Side-chain replacements in a minibinder against a bacterial peptidyl-prolyl cis-trans isomerase

The starting design is a 75-residue minibinder that rests its first and third helices against a bacterial peptidyl-prolyl cis-trans isomerase. All structures and binding outcomes described here are computational estimates, and none has been measured.

Target sequence: MPAITTDSGLKYEDLTEGAGDEATKGANVVVHYTGWLTDGQKFDSSKDRNEPFSFPLGAGHVIRGWDEGVQGMKVGGVRKLTIPPELGYGVRGAGGVIPPNATLVFEVELLGI

Starting design: EEEEEEGEAFSLLLLPYIVRKVKKLYKKKGGTLREILMEFLRENYPNSSFSKRFIRILLKELEEEEEEEEEEEEQ

Predicted complex (target, then binder):
């Protein structure tokens, strides 16, 4: 499945297309995810905690690249997100975990709605 | 008690949101930043465990924003 770059600069690629309900703005979605820096360093994973992550989609509870990038996923799908810094943690980064101006890579599996 | 693992950035996706909400509460309420942060996390994420490292990161972000506001007023 080909990668797509949106007008915001977000890049996404469906690794597995889901067959279930579609995630839309306003839904409370449940995912598993793993996040890396572009050098391959993992900085976060819900799978390592064995605890799915849930959030209200499109509500500003997560970084902007997620609010855009998870929309349109279908339950059972896996999507790779490549998030430029302006859609992530920007020039500031995140407390020594995410450096300034970092591009982020996530794999997100939509478990349910 | 939940396991704590150094190096895992538990719920980093929520960092900007939590900082914004707690900062707003701190300006309205008495108490320390830590007290307000821990109450917010307990009320809004009762089923989640946050690492000591993530709590430290949150507090540092909140304290740095408070100092920046004081410096801006002097200019």
């Amino acid at each position: 499945m080909p990668a797509i770059t949106t007008d915001s600069g977000l890049k996404y690629e469906d690794l597995t297309e889901g067959a279930g309900d579609e995630a839309t703005k306003g839904a409370n979605v449940v995912v598993h995810y793993t996040g890396w820096l572009t050098d391959g360093q993992k900085f976060d994973s819900s799978k390592d905690r064995n605890e799915p992550f849930s959030f209200p989609l499109g509500a500003g509870h997560v970084i902007r690249g997620w609010d855009e990038g998870v929309q349109g996923m279908k339950v059972g799908g896996v999507r790779k997100l490549t998030i430029p810094p302006e859609l992530g943690y920007g020039v500031r980064g995140a407390g020594g975990v995410i450096p300034p101006n970092a591009t982020l890579v996530f794999e997100v599996e939509l478990l349910g709605i | 008690e939940e396991e704590e693992e150094e190096g895992e950035a538990f719920s980093l996706l929520l960092l900007p949101y939590i900082v914004r909400k707690v900062k707003k509460l701190y300006k309205k309420k008495g108490g320390t930043l830590r007290e307000i942060l821990m109450e917010f996390l307990r009320e809004n994420y009762p089923n989640s465990s946050f690492s000591k490292r993530f709590i430290r990161i949150l507090l540092k972000e909140l304290e740095e924003e408070e100092e920046e506001e004081e410096e801006e007023e002097e200019q």

In the binder's first helix, L13 sits in a pocket formed by target Y33, F53, V62, I63, W66 and F106. The backbones of binder L12 and L13 hydrogen-bond to target Y89, binder P16 lies against that tyrosine, and binder Y17 bonds to target H61. On the third helix, E61, E64 and E65 form salt bridges with target R92. Each step replaces binder residues in the best design so far.

Predicted engagement of the target by the first variant, L14→E with N47→D and E64→M, persists about unchanged. Glutamate lies against target F53 as leucine did, and position 47 stays out of steady contact. Methionine gives up the salt bridge to target R92 but still touches it. The starting design is retained.

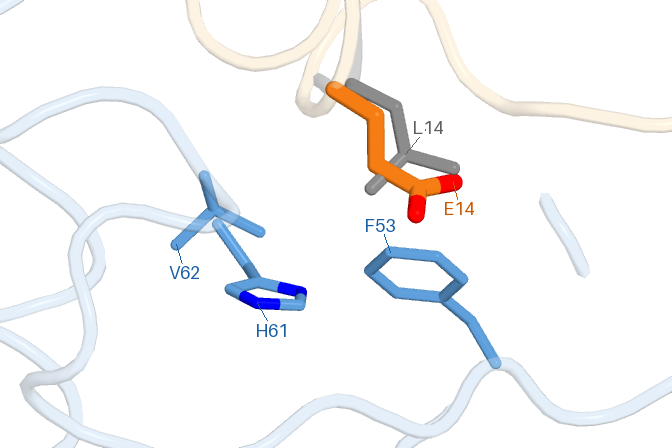
L14→E beside target F53, H61 and V62, with the old side chain gray, the new one orange and target residues blue. In every panel, a dashed line is a polar contact in that particular model; the text goes by what most predictions agree on, which may be fewer bonds.

As a result of A9→P, modelled affinity is neither appreciably gained nor lost. This loop position, previously without steady contact, acquires a backbone hydrogen bond to target R49 to no evident benefit, and the proline is not kept.

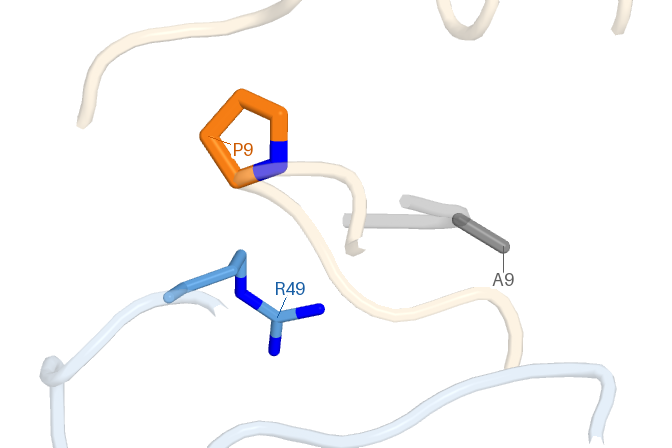
A9→P near target R49, with the old binder laid onto the new pose.

Together, E8→D, S48→V and R53→M are expected to leave the binder about as able to bind as before. Positions 8 and 53 still only graze the target, and 48 has no steady partner. Binder F10 gains contacts with target D44 and R49, but the set is not carried forward.

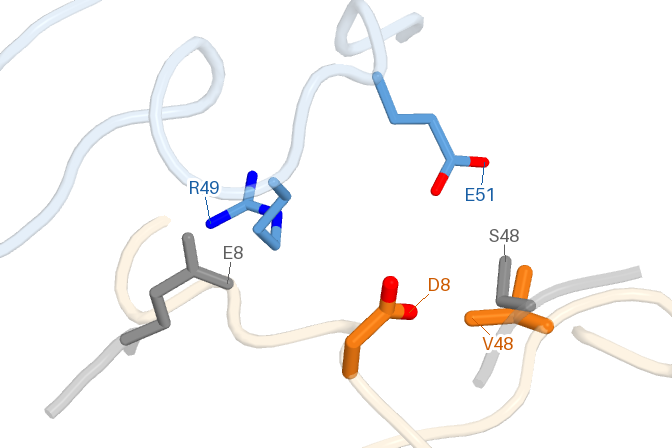
E8→D and S48→V with target R49 and E51, the old binder laid onto the new pose.

The step combining L12→W, L15→R and E65→V registers as a predicted regression from the best design so far. Beforehand, L12 rests on target V97 and I98, L15 brushes target A94, and E65 pairs with target R92. The variant cannot be placed reliably, so crowding by tryptophan is only one possible cause.

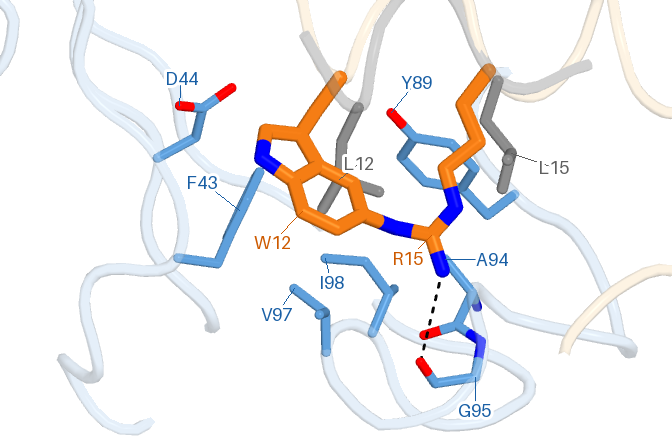
L12→W and L15→R, with target residues including Y89, A94, V97 and I98.

With A9→L, S11→Y and L14→S, computed affinity stays roughly put. S14 trades contact with target F53 for a hydrogen bond to the backbone of target H61. L9 picks up faint contacts around target Y33 and D44, while position 11 loses its own. None is kept.

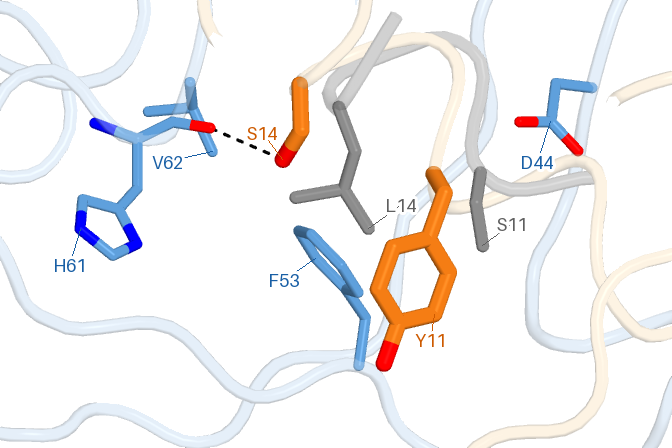
L14→S and S11→Y with target D44, F53, H61 and V62.

Modelled engagement by the G7→N, L13→Y and R53→Q variant wanes sharply, and no dependable pose emerges. Of the original residues, only L13 has substantial target contact. A plausible inference is that the hydrophobic pocket cannot take a larger ring tipped with a hydroxyl, although the tyrosine is not tested alone.

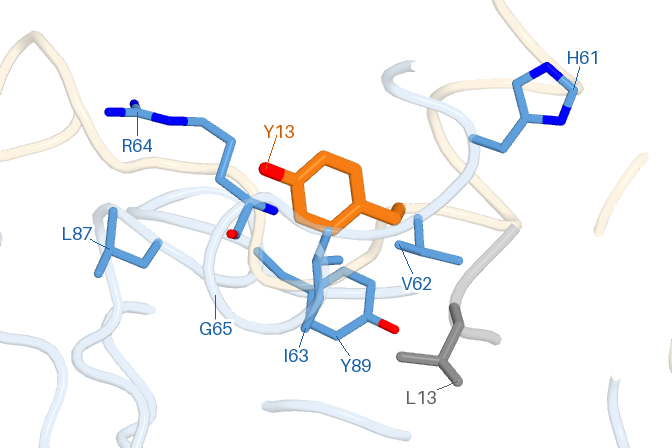
L13→Y laid onto the earlier design's pose, with target residues including V62, I63 and Y89.

Following F10→I and E65→R, predicted affinity shows no real gain or loss. Position 10 loses its light touch on target D44 and R49, and position 65 loses its salt bridge to target R92, which suggests that this bridge is dispensable. The starting design still stands.

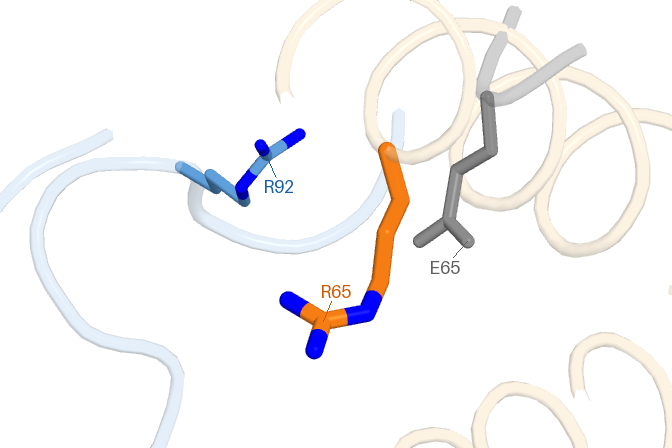
E65→R beside target R92.

The combination of L13→A, E61→T and E65→R is predicted to leave the binder better able to bind, and it is carried forward. The pose shifts. Alanine touches less of the pocket than leucine, but it keeps target V62, W66 and Y89 and adds a backbone-to-backbone hydrogen bond with target I63. T61 exchanges the salt bridge with target R92 for a bond to the backbone of target G95, while R65 lies against R92 despite their like charges.

Elsewhere, binder F10, S11 and L12 gain interactions with target R49, Y33 and D44, respectively, while L12 leaves target V97 and binder Y17 loses its bond to target H61. The smaller alanine may let the main chain settle closer, but the credit cannot be divided among the replacements.

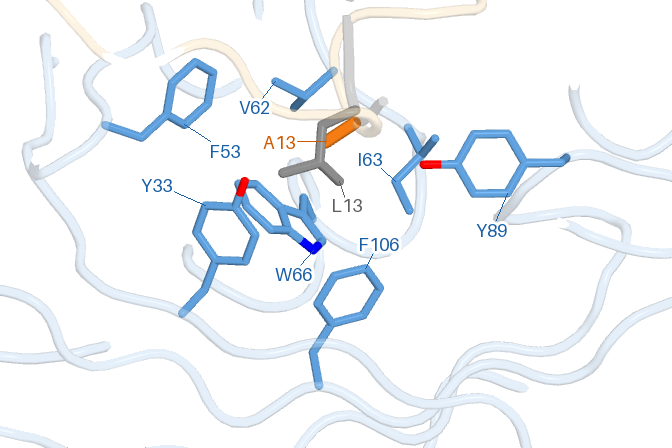
L13→A among target Y33, F53, V62, I63, W66, Y89 and F106.

F54→K alone enters as a computed improvement on the best design so far and is kept. In the shifted pose, phenylalanine lies against the charged target residues D44 and R49. Lysine forms a salt bridge with D44, probably a better match for so polar a patch. Binder A9 also gains a main-chain bond with target P52 and binder Y17 regains its bond to target H61, although binder F10 loses its bond to target R49.

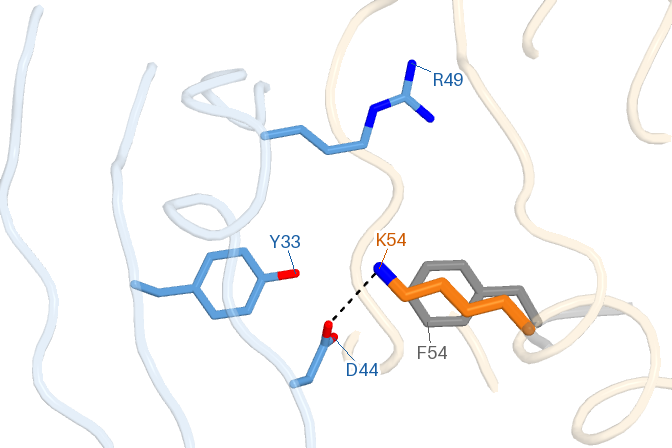
F54→K near target Y33, D44 and R49.

Given E6→G, E8→F and L14→A, affinity is expected to increase, and all three are adopted. Where glutamate only skimmed the surface, F8 settles against target V30, P52 and S54. G6 has no steady contact, A14 retreats from target F53 and H61, and binder A9 loses contact with F53. Burial of the new aromatic ring is the likeliest source of the gain, though it is not isolated.

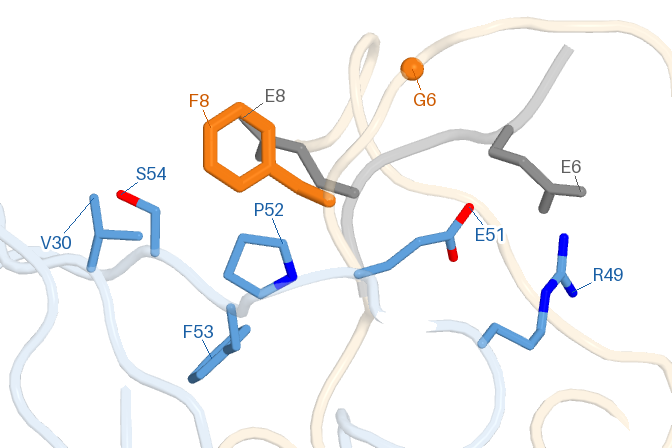
E8→F and E6→G, with target residues including V30, E51, P52 and S54.

Predicted engagement by the T61→I variant wanes. Isoleucine rests on target A94 and G95 but has no hydroxyl to bond with the G95 backbone. Binder L15 also loses contact with target Y89, and binder R65 its bond to target G93. This exposed target backbone appears to suit a small polar partner, and threonine stays.

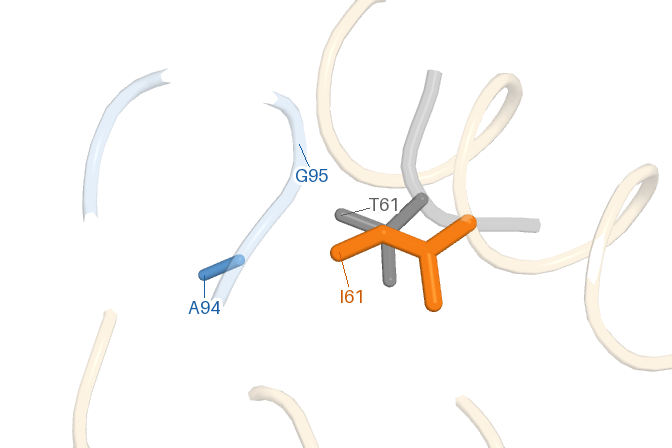
T61→I beside target A94 and G95.

As a result of K60→R, essentially no computed affinity is gained or lost. Both long, positive side chains lie against target G95, and lysine is retained.

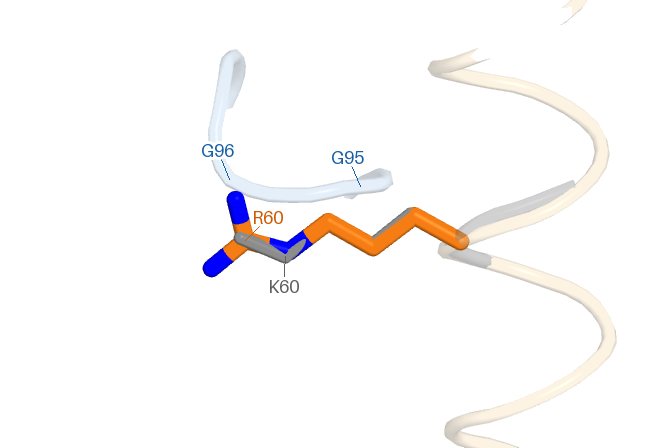
K60→R beside target G95 and G96.

The L12→P, L15→E and E64→Y variant is predicted to be far less able to bind, and its placement is uncertain. In the best design so far, the L12 backbone bonds to target D44 and Y89, L15 lies on target Y89 and A94, and E64 merely grazes target G95. Proline removes a backbone hydrogen-bond donor and glutamate brings charge to a largely nonpolar contact, so either could contribute.

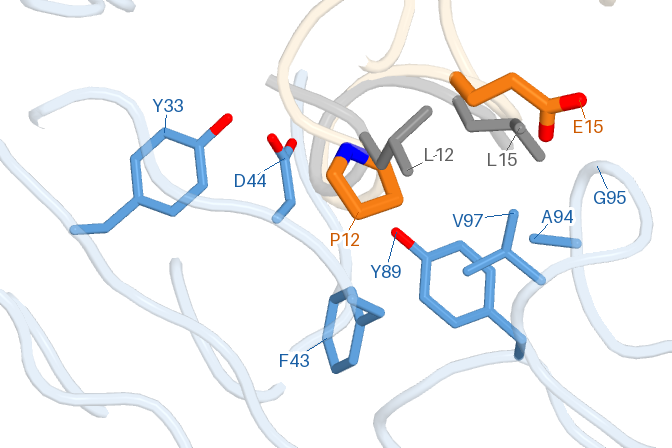
L12→P and L15→E, with target residues including D44, Y89 and A94.

The step making F8→W, A9→R and Y17→S is a large modelled regression from the best design so far. Tryptophan fails to reproduce the fit against target V30, P52 and S54, R9 loses the main-chain bond to P52, and serine touches target H61 without bonding to it. Bonds from binder R20 to target G60 and binder S49 to target E51 also vanish. The damage is too widespread to assign to one replacement.

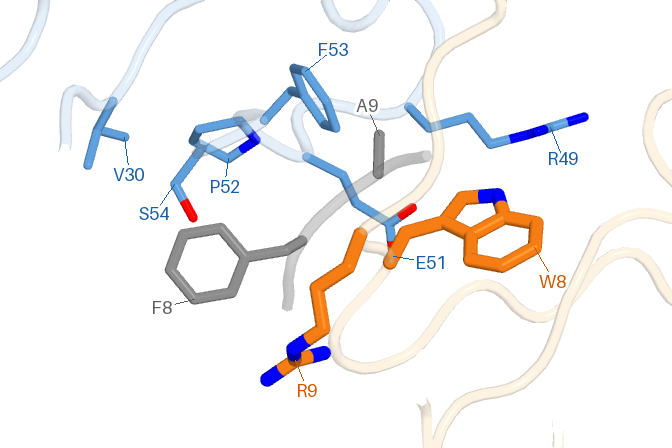
F8→W and A9→R, with target residues including V30, E51, P52 and S54.

In the event of S11→Q, A13→G and E68→V, affinity is expected to fall steeply. The original residues all have partners: S11 bonds to target Y33, A13 sits against target V62 and W66, and E68 pairs with target R92. Glycine may empty the pocket and loosen the helix, but without a trustworthy pose the cause remains open.

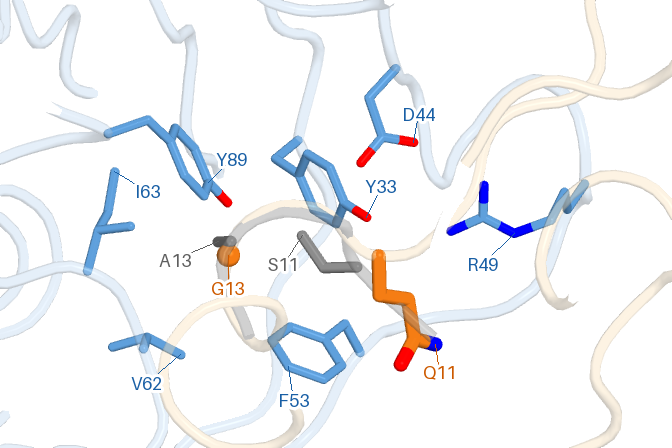
A13→G and S11→Q, with target residues including Y33, V62, I63 and Y89.

Computed engagement by the F10→I and S48→Y variant intensifies, and both replacements are kept. Position 10 remains at the fringe of the interface. Serine 48 had no steady contact, whereas tyrosine reaches target F53 and hydrogen-bonds to the backbone of target S54. The tyrosine probably matters more, since it offers both a ring and a distant hydroxyl. Valine made no steady contact here, albeit in the earlier pose.

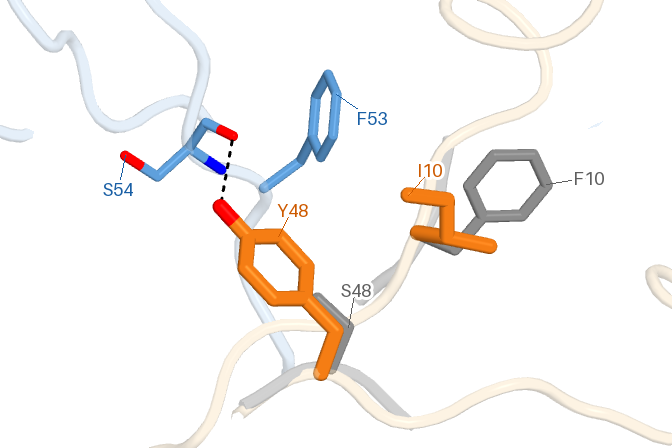
F10→I and S48→Y with target F53 and S54.

This variant is the best design overall and is predicted to bind far better than the start, with a confidently modelled interface. It carries E6→G, E8→F, F10→I, L13→A, L14→A, S48→Y, F54→K, E61→T and E65→R.

Final design: EEEEEGGFAISLAALPYIVRKVKKLYKKKGGTLREILMEFLRENYPNYSFSKRKIRILLKTLEEREEEEEEEEEQ

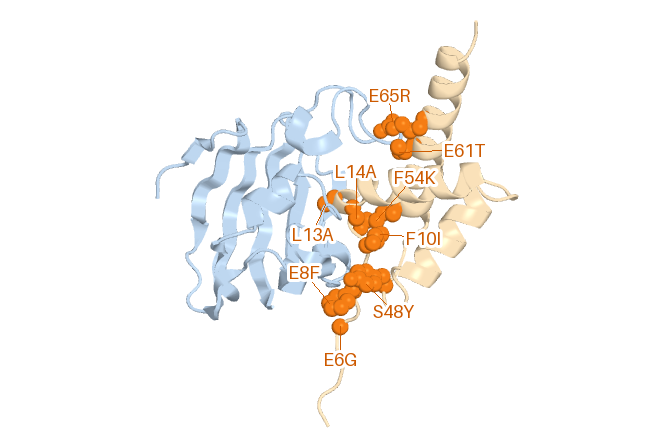
The final complex, with the target pale blue, the binder pale orange and side chains that differ from the start as orange spheres.

The predictions favor a binder whose main chain at positions 12 and 13 bonds to target D44, I63 and Y89, with a small alanine at 13 facing the pocket. Around this core, the favored design has serine at 11 for target Y33, nonpolar L15 and P16 against target Y89, and tyrosine at 17 for target H61. Along the target's P52 to S54 stretch, it uses phenylalanine at 8, the backbone of alanine 9 and tyrosine at 48. On the third helix, single replacements give the clearest evidence, favoring lysine at 54 opposite target D44 and threonine over isoleucine at 61 beside target G95.

Binder positions 14 and 60 appear tolerant, and the original salt bridges to target R92 seem expendable. The predictions disfavor variants with tyrosine or glycine at 13, tryptophan or proline at 12 alongside a charge at 15, or bulkier residues at 8 and 9 alongside a shortened 17, though each of these warnings comes from replacements made in combination.